# A helical minibinder against a DUF2017 protein

The starting design was a 68-residue minibinder that laid two helices against a largely helical surface of its target, a DUF2017 domain-containing protein from Verrucomicrobiales.

Target sequence: MIVLPTLNGGIKLVIEREQDWDNLKSISDDAAEDFSKRFSLLMDEDSMWDEIVEPELKDQFSSQVEFVEKQVELAFDNSVDDFEEELPEILITEEESKIWYGALNQARLSFEEKFRKEIEDLKETGEIENREVVRALFRNQFYFRFQSQIMDHTMD

Starting design: MSRRERRRILRGMLEQLREILAFLQQAKKYVRDSDVDDDDKISILFRIDAYINFVEEVMRVVERKLRQ

Here is the predicted structure of the unmutated complex.
């Protein structure tokens, strides 16, 4: 996938292969984990966070993930099936890029919580024993590169 | 709950979040200054940045509620 800046301060995604679509679709799947447990481990039990703050946070993060999911689905459904004829493109405004950054961040945090221990074990042995972990590692590297390009093109 | 009590709770939450954020920023500095291999530094720093972004989003929500 190629990420380019636009003249309007946004970005353009150029889809080069089927794997790029698979990676983009996986953002919402990976980001669907409930963040509430993550935050509640940082706050006191008697802070009333679950009554005052958590409902709005759930709505905000769910809205970010749903926006990205719908934008990917719409672009995929409208795309040409032949990459040799024309490469599909997704246009993301500067404001929308912040929504994408947030959704990517949630997907990466879910990866860290689910696979962190297994990845550290792989570094010590030098062997990959679980294909699910390997595929998750490649998705996480894709999210990392994509977030870095969003920062480089829009968050200066 | 009274508006005054709600605002006191929200200010308390914001203070705790600022302390967590300061801790995360200090952890980044520690990792940058360490003898850890460069590839591992990039990975660890990027993980810390994901948590910083999460904490900053939470702080924005708390600040927005304080303005209501």
């Amino acid at each position: 996938m190629i990420v380019l800046p636009t003249l309007n301060g946004g970005i353009k995604l150029v889809i080069e292969r089927e794997q790029d679509w698979d990676n983009l679709k996986s953002i919402s799947d990976d980001a669907a984990e409930d963040f509430s447990k993550r935050f509640s481990l940082l706050m006191d039990e008697d802070s009333m966070w679950d009554e005052i703050v958590e409902p709005e946070l759930k709505d905000q993060f769910s809205s970010q993930v749903e926006f990205v999911e719908k934008q990917v689905e719409l672009a995929f459904d409208n795309s040409v099936d032949d990459f040799e004829e024309e490469l599909p493109e997704i246009l993301i405004t500067e404001e929308e890029s912040k929504i994408w950054y947030g959704a990517l961040n949630q997907a990466r945090l879910s990866f860290e919580e689910k696979f962190r221990k297994e990845i550290e074990d792989l570094k010590e042995t030098g062997e990959i024993e679980n294909r699910e972990v390997v595929r998750a590692l490649f998705r996480n590297q894709f999210y990392f590169r994509f977030q870095s390009q969003i920062m480089d093109h829009t968050m200066d | 709950m009274s508006r005054r009590e709600r605002r006191r709770i929200l200010r308390g939450m914001l203070e705790q979040l600022r302390e967590i954020l300061a801790f995360l920023q200090q952890a980044k500095k520690y990792v940058r200054d360490s003898d850890v291999d460069d590839d591992d530094k990039i990975s660890i720093l990027f993980r810390i940045d994901a948590y910083i972004n999460f904490v900053e989003e939470v702080m924005r929500v708390v600040e927005r509620k304080l303005r209501q």

Helix 1 of the binder lay along the target's loop around M43 and D44 and reached the neighbouring I52. Helix 2 ran from target F144, past N105 and L109, across a hydrophobic patch formed by F35, F39, L57 and F61, and ended beside E56.

All structures and binding outcomes described here were computed, not measured. Each variant was built on the best design so far, called the reference, and compared with it. Mutations always refer to the binder.

## The middle of helix 2

A50R+N53D was predicted to be damaging. In the reference, binder A50 made a backbone hydrogen bond to target N105 and touched L109, while binder N53 rested on target Y101 and N105. The variant could not be placed reliably on the target, so its contacts were unknown. Arginine may have been too bulky, but the two mutations were not separated.

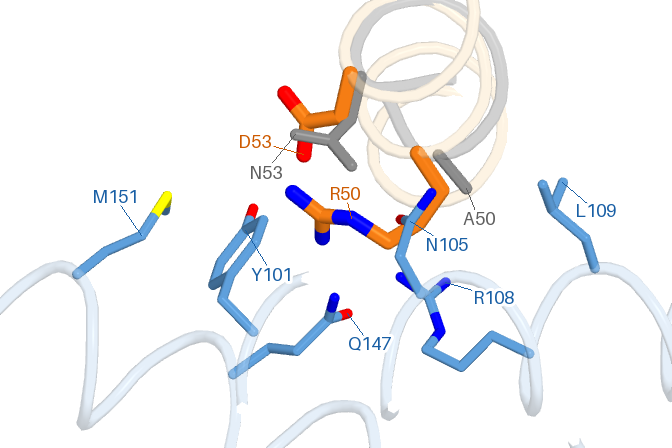
A50R+N53D laid onto the reference pose near target Y101, N105 and L109, with old side chains gray, new ones orange and target residues blue. Dashes in these pictures mark polar contacts in a single prediction; only those that persist from model to model count as bonds in the text.

The prediction for F46V+A50G was also damaging. Both mutations shortened side chains that had met the target, at its F144 and L109 respectively, and again no dependable binding pose emerged. Lost packing or a helix loosened by glycine could have contributed.

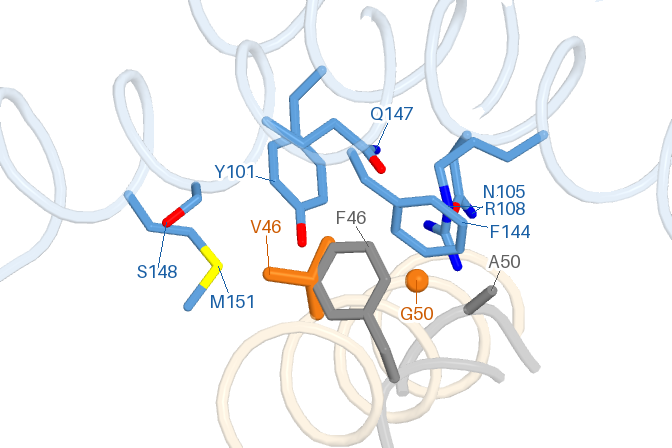
F46V+A50G beside target N105, R108 and F144.

N53E+V58P likewise came out as damaging, with no trustworthy placement. Binder V58 had been seated against target F39 and L57. Proline lacks the amide hydrogen that a helix needs, which made it the natural suspect, although the new charge near target Y101 may also have mattered.

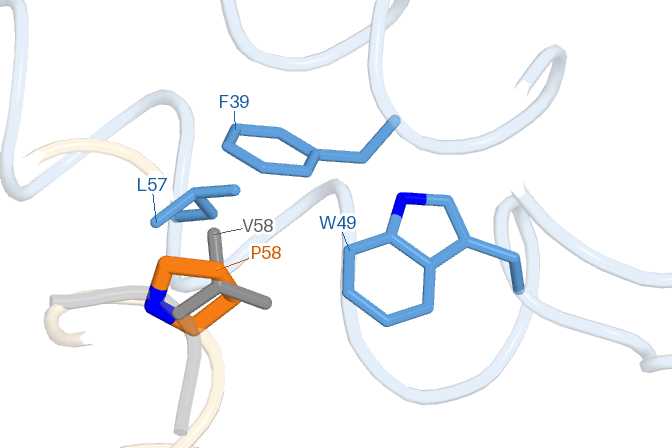
V58P with target F39, W49 and L57.

## The edges of the interface

F46P+R64L was predicted to be tolerated, leaving the reference unchanged. The proline still touched target F144 and made a backbone hydrogen bond to R108. The leucine gave up arginine's salt bridge to target E56 and hardly reached that residue. Neither the aromatic ring nor this salt bridge appeared essential.

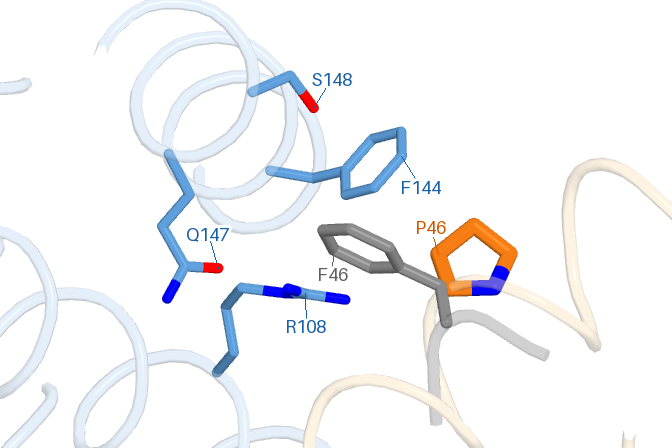
F46P near target R108 and F144.

Q16M+E57D made little difference to predicted binding and was not kept. Methionine stayed against target M43 but lost the hydrogen bond to D44, and the shorter aspartate stayed against target F61 but lost the one to Q60. A new hydrogen bond from binder N53 to target N105 may have offset these losses.

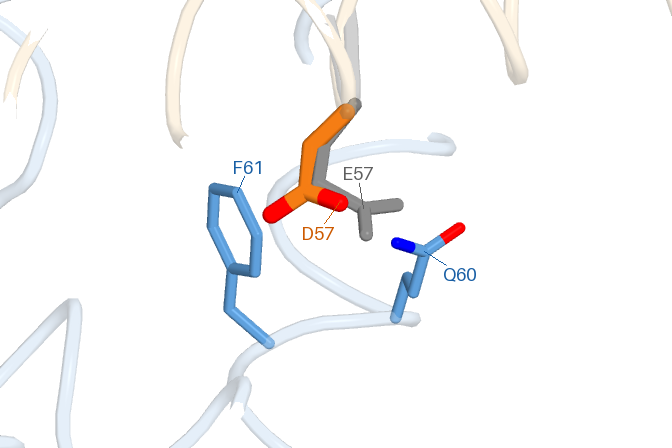
E57D next to target Q60 and F61.

## From the centre of helix 2 to its end

N53Y+K65L was predicted to be advantageous and became the reference. Tyrosine kept the contacts with target Y101 and N105 and extended to G102, where the lack of a side chain leaves room for a ring. Leucine gave up lysine's salt bridge to target E56 and its hydrogen bond to the I52 backbone, settling against I52 and V53. Better nonpolar packing at either site could explain the gain.

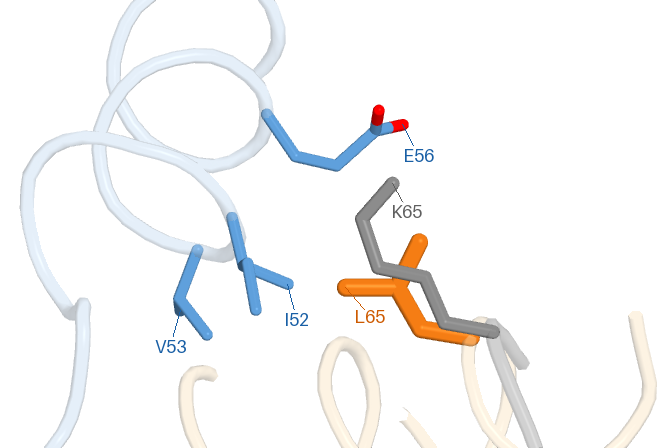
K65L among target I52, V53 and E56.

Adding F54Y+E57W was damaging in the prediction. The tyrosine formed hydrogen bonds to the backbone of target F35 and S36. Tryptophan preserved glutamate's contacts with target Q60 and F61 and also reached Q64. These contacts did not explain the decline, a reminder that touching more of the target need not improve a design.

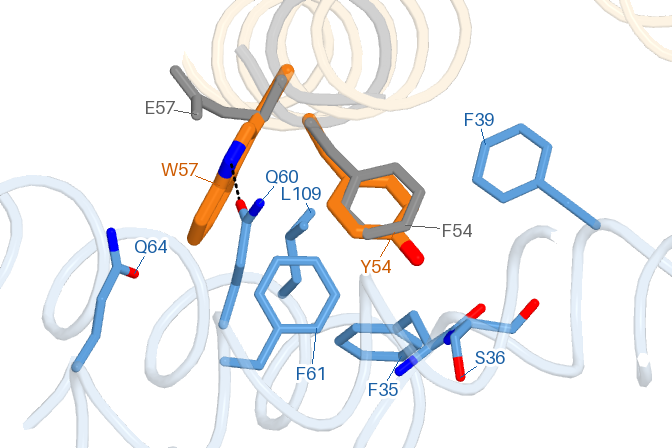
F54Y+E57W with target F35, S36, Q60, F61 and Q64.

## Helix 1 and the target loop

M13I, made alone, was predicted to be advantageous and was carried forward. Methionine had spread over target M43, S47 and V53, whereas isoleucine sat against W49. A compact side chain with fewer rotatable bonds may have fitted this aromatic surface at a smaller cost in flexibility.

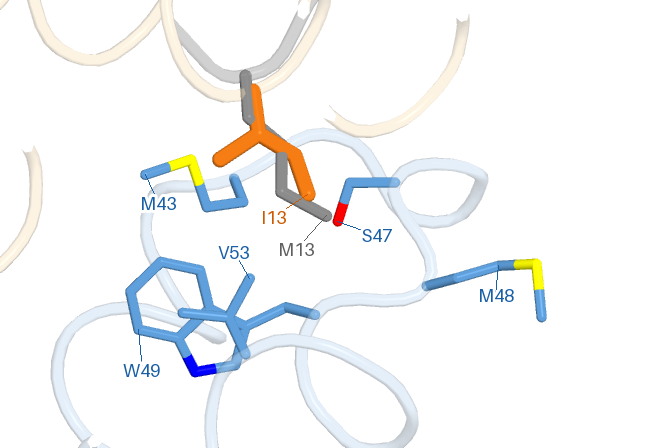
M13I amid target M43, S47, W49 and V53.

For Q16R+A50L, the predicted effect was damaging. Arginine exchanged glutamine's hydrogen bond to target D44 for one to the L42 backbone. Leucine added contact with target R108, but binder F46 lost its backbone hydrogen bond to that residue, and binder R47 and E57 lost packing on target E112 and F61. The larger side chain may have wedged helix 2 away.

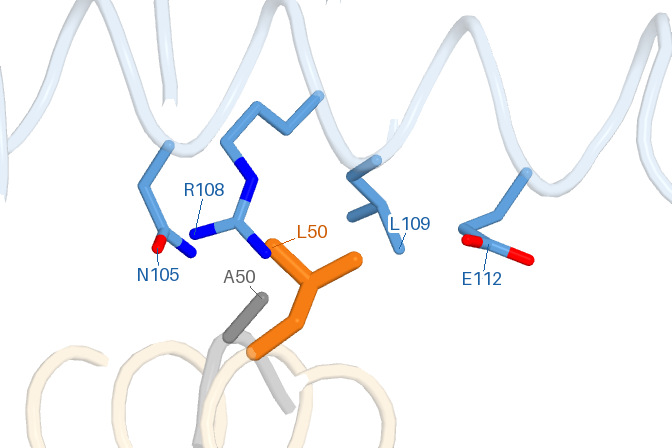
A50L facing target N105, R108 and L109.

R11Q+Q16R was computed to be advantageous, and both mutations entered the reference. Binder R16 again bonded to the backbone of target L42 while lying on M43. Position 11 had no lasting contact before or after. Since this variant and the previous one shared Q16R, the comparison pointed to A50L as the earlier liability, though it did not exclude a benefit from R11Q.

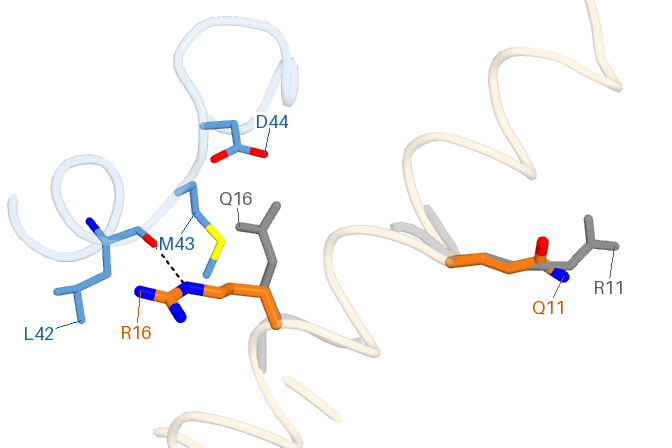
R11Q+Q16R with target L42, M43 and D44.

## The charged rim

F46D+R47L was predicted to be tolerated but was not adopted. Aspartate formed a salt bridge with target R108, replacing a backbone hydrogen bond, and still touched F144. Leucine remained on target E112, removing both an unfavorable approach to R116 and a favorable salt bridge with E120. The electrostatic gains and losses may have cancelled.

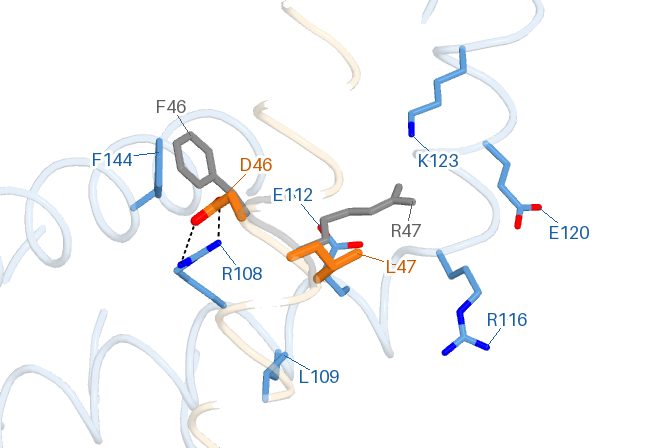
F46D+R47L near target R108, E112, R116, E120 and F144.

On its own, Y51L was predicted to be damaging. Leucine retained the packing against target F35 and L109 but could not reproduce tyrosine's hydrogen bond to E113. This site seemed to favor a residue that could span the boundary between a hydrophobic patch and its charged border.

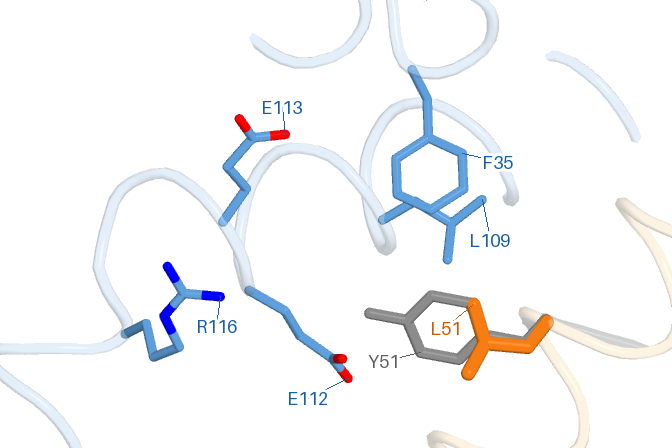
Y51L beside target F35, L109 and E113.

## The acidic side of the target loop

The predictions found R16E+D40V damaging. Glutamate still lay on target M43, but lost the hydrogen bond to the L42 backbone and brought a negative charge close to D44. Binder I20 also came away from target F39 and L42. Position 40 had no consistent contact, so the charge reversal at 16 was the likelier cause.

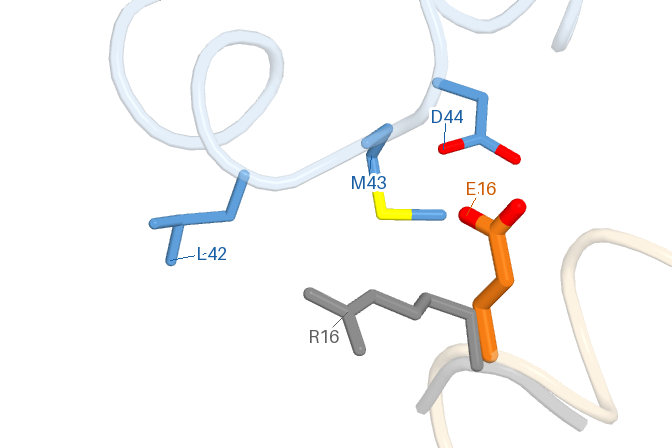
R16E alongside target L42, M43 and D44.

I9H+I44E was predicted to be advantageous and replaced the reference. Binder I9 had touched only target M48, whereas histidine also met S47 and I52 and hydrogen-bonded to the backbone of target D46. Nearby, binder R16 gained a salt bridge with target D44. A polar ring plausibly suited the loop's exposed backbone. Binder position 44 made no steady contact, although an indirect contribution remained possible.

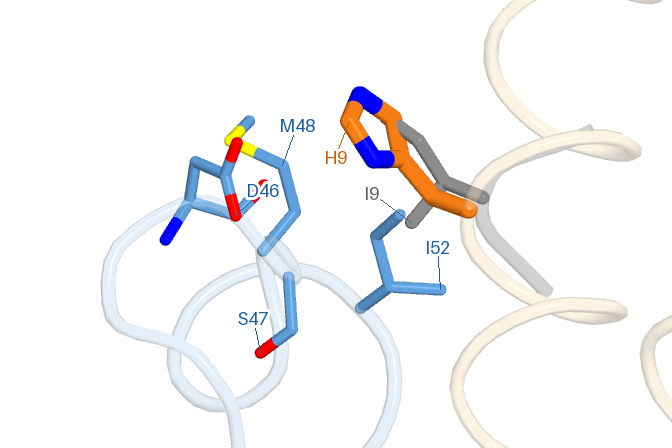
I9H against target D46, S47, M48 and I52.

## The packing face of helix 2

With F46D+Y53A, the predicted result was damaging. Aspartate kept phenylalanine's contacts with target R108 and F144, but alanine left target G102 and only grazed Y101 and N105. Because F46D had been tolerated in another pair, loss of the tyrosine ring was the more convincing explanation.

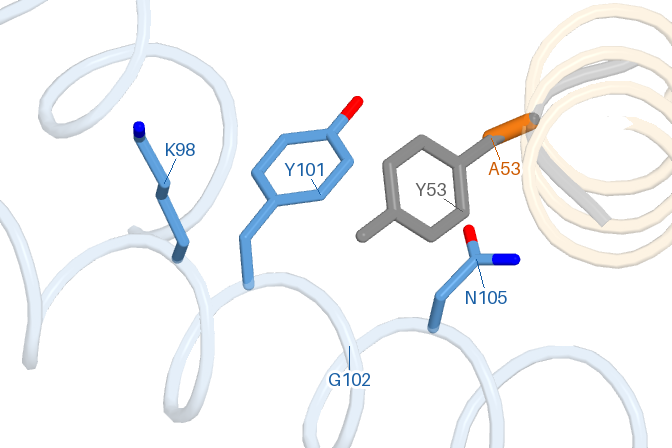
Y53A opposite target Y101, G102 and N105.

F46G+F54Y emerged as advantageous in the prediction and became the reference. Glycine lost contact with target F144 but preserved the backbone hydrogen bond to R108. Tyrosine kept the packing on target F35, F39, F61 and L109, and added both contact with S36 and a hydrogen bond to its backbone. That extra anchor may have helped, which would implicate E57W in the earlier F54Y pair, but F54Y was never tested alone.

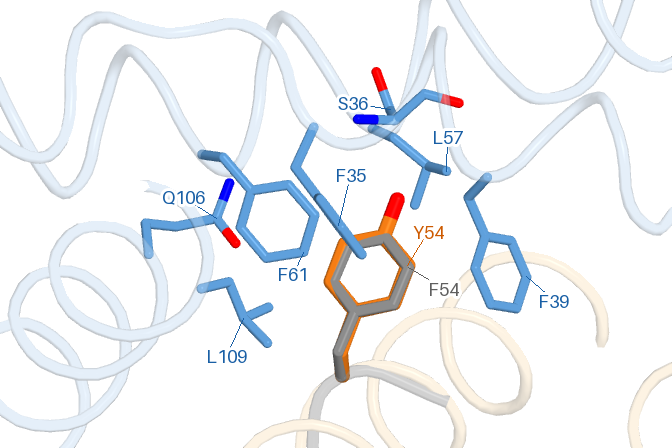
F54Y surrounded by target F35, S36, F39, F61 and L109.

G46K+L65W was predicted to be severely damaging. Locally, little changed: lysine regained contact with target F144, and tryptophan touched target V53 and E56 as leucine had. Farther away, binder R16 lost its salt bridge to target D44, and binder E57 lost its hold on target Q60 and F61. A bulky ring at the helix end may have shifted the binder, though lysine near target R108 could also have been responsible.

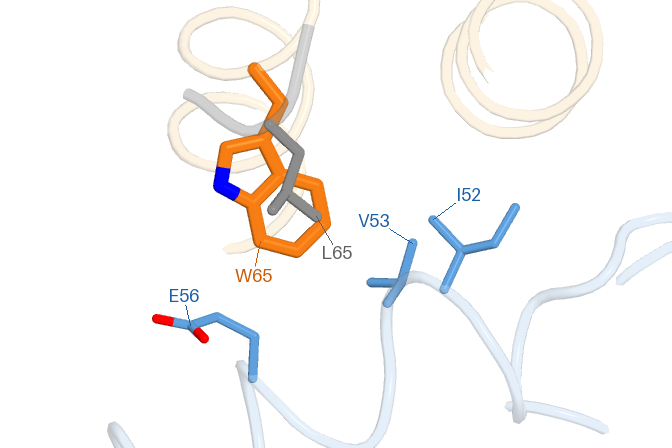
L65W near target I52, V53 and E56.

The single mutation V58E was predicted to be damaging. Valine had nestled against target W49 and L57, and glutamate touched both as well as F39. None of these side chains could balance a negative charge, so the cost of stripping water from the carboxylate probably outweighed the added contact.

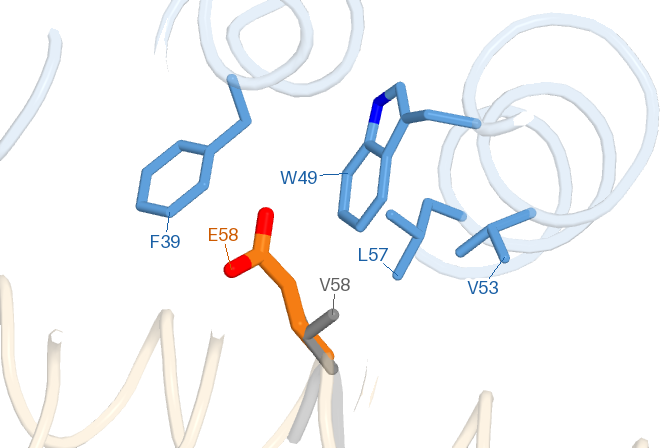
V58E among target F39, W49 and L57.

## The interface as a whole

The best design overall was the reference established by F46G+F54Y. It also carried I9H, R11Q, M13I, Q16R, I44E, N53Y and K65L. Its predicted binding was far better than that of the starting design, and its interface was modelled with confidence.

Final design: MSRRERRRHLQGILERLREILAFLQQAKKYVRDSDVDDDDKISELGRIDAYIYYVEEVMRVVERLLRQ

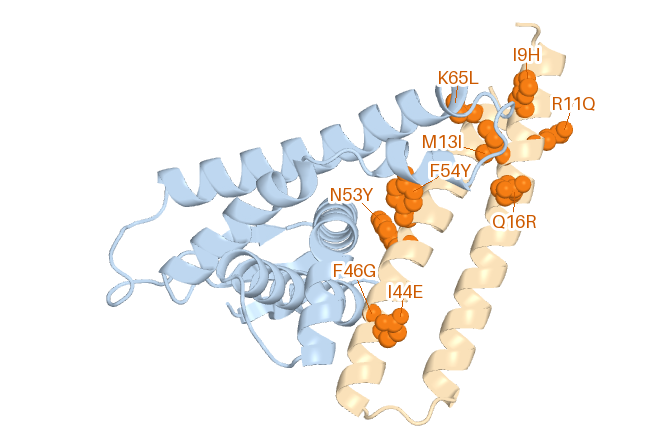
The final complex, with the target pale blue, the binder pale orange and side chains that differ from the start as orange spheres.

On helix 2, the predictions favored aromatic residues at the centre of the interface: binder Y51 spanning target F35, L109 and E113, binder Y53 covering target Y101 and G102, and binder Y54 filling the phenylalanine patch while bonding to the target backbone. Around these, they favored alanine at 50, a nonpolar residue such as valine at 58 and, less certainly, leucine at 65. Position 46 accepted varied side chains and did not need a ring.

On helix 1, they favored a compact hydrophobic residue at 13, flanked by histidine at 9 and arginine at 16 to engage the backbone and negative charge of the target loop.

The clearest changes to avoid, each tested alone, were a negative charge at 58 and the swap of tyrosine for leucine at 51. Paired mutations also argued against an acid at 16, bulk at 50, alanine at 53, proline at 58, and tryptophan at 57 or 65.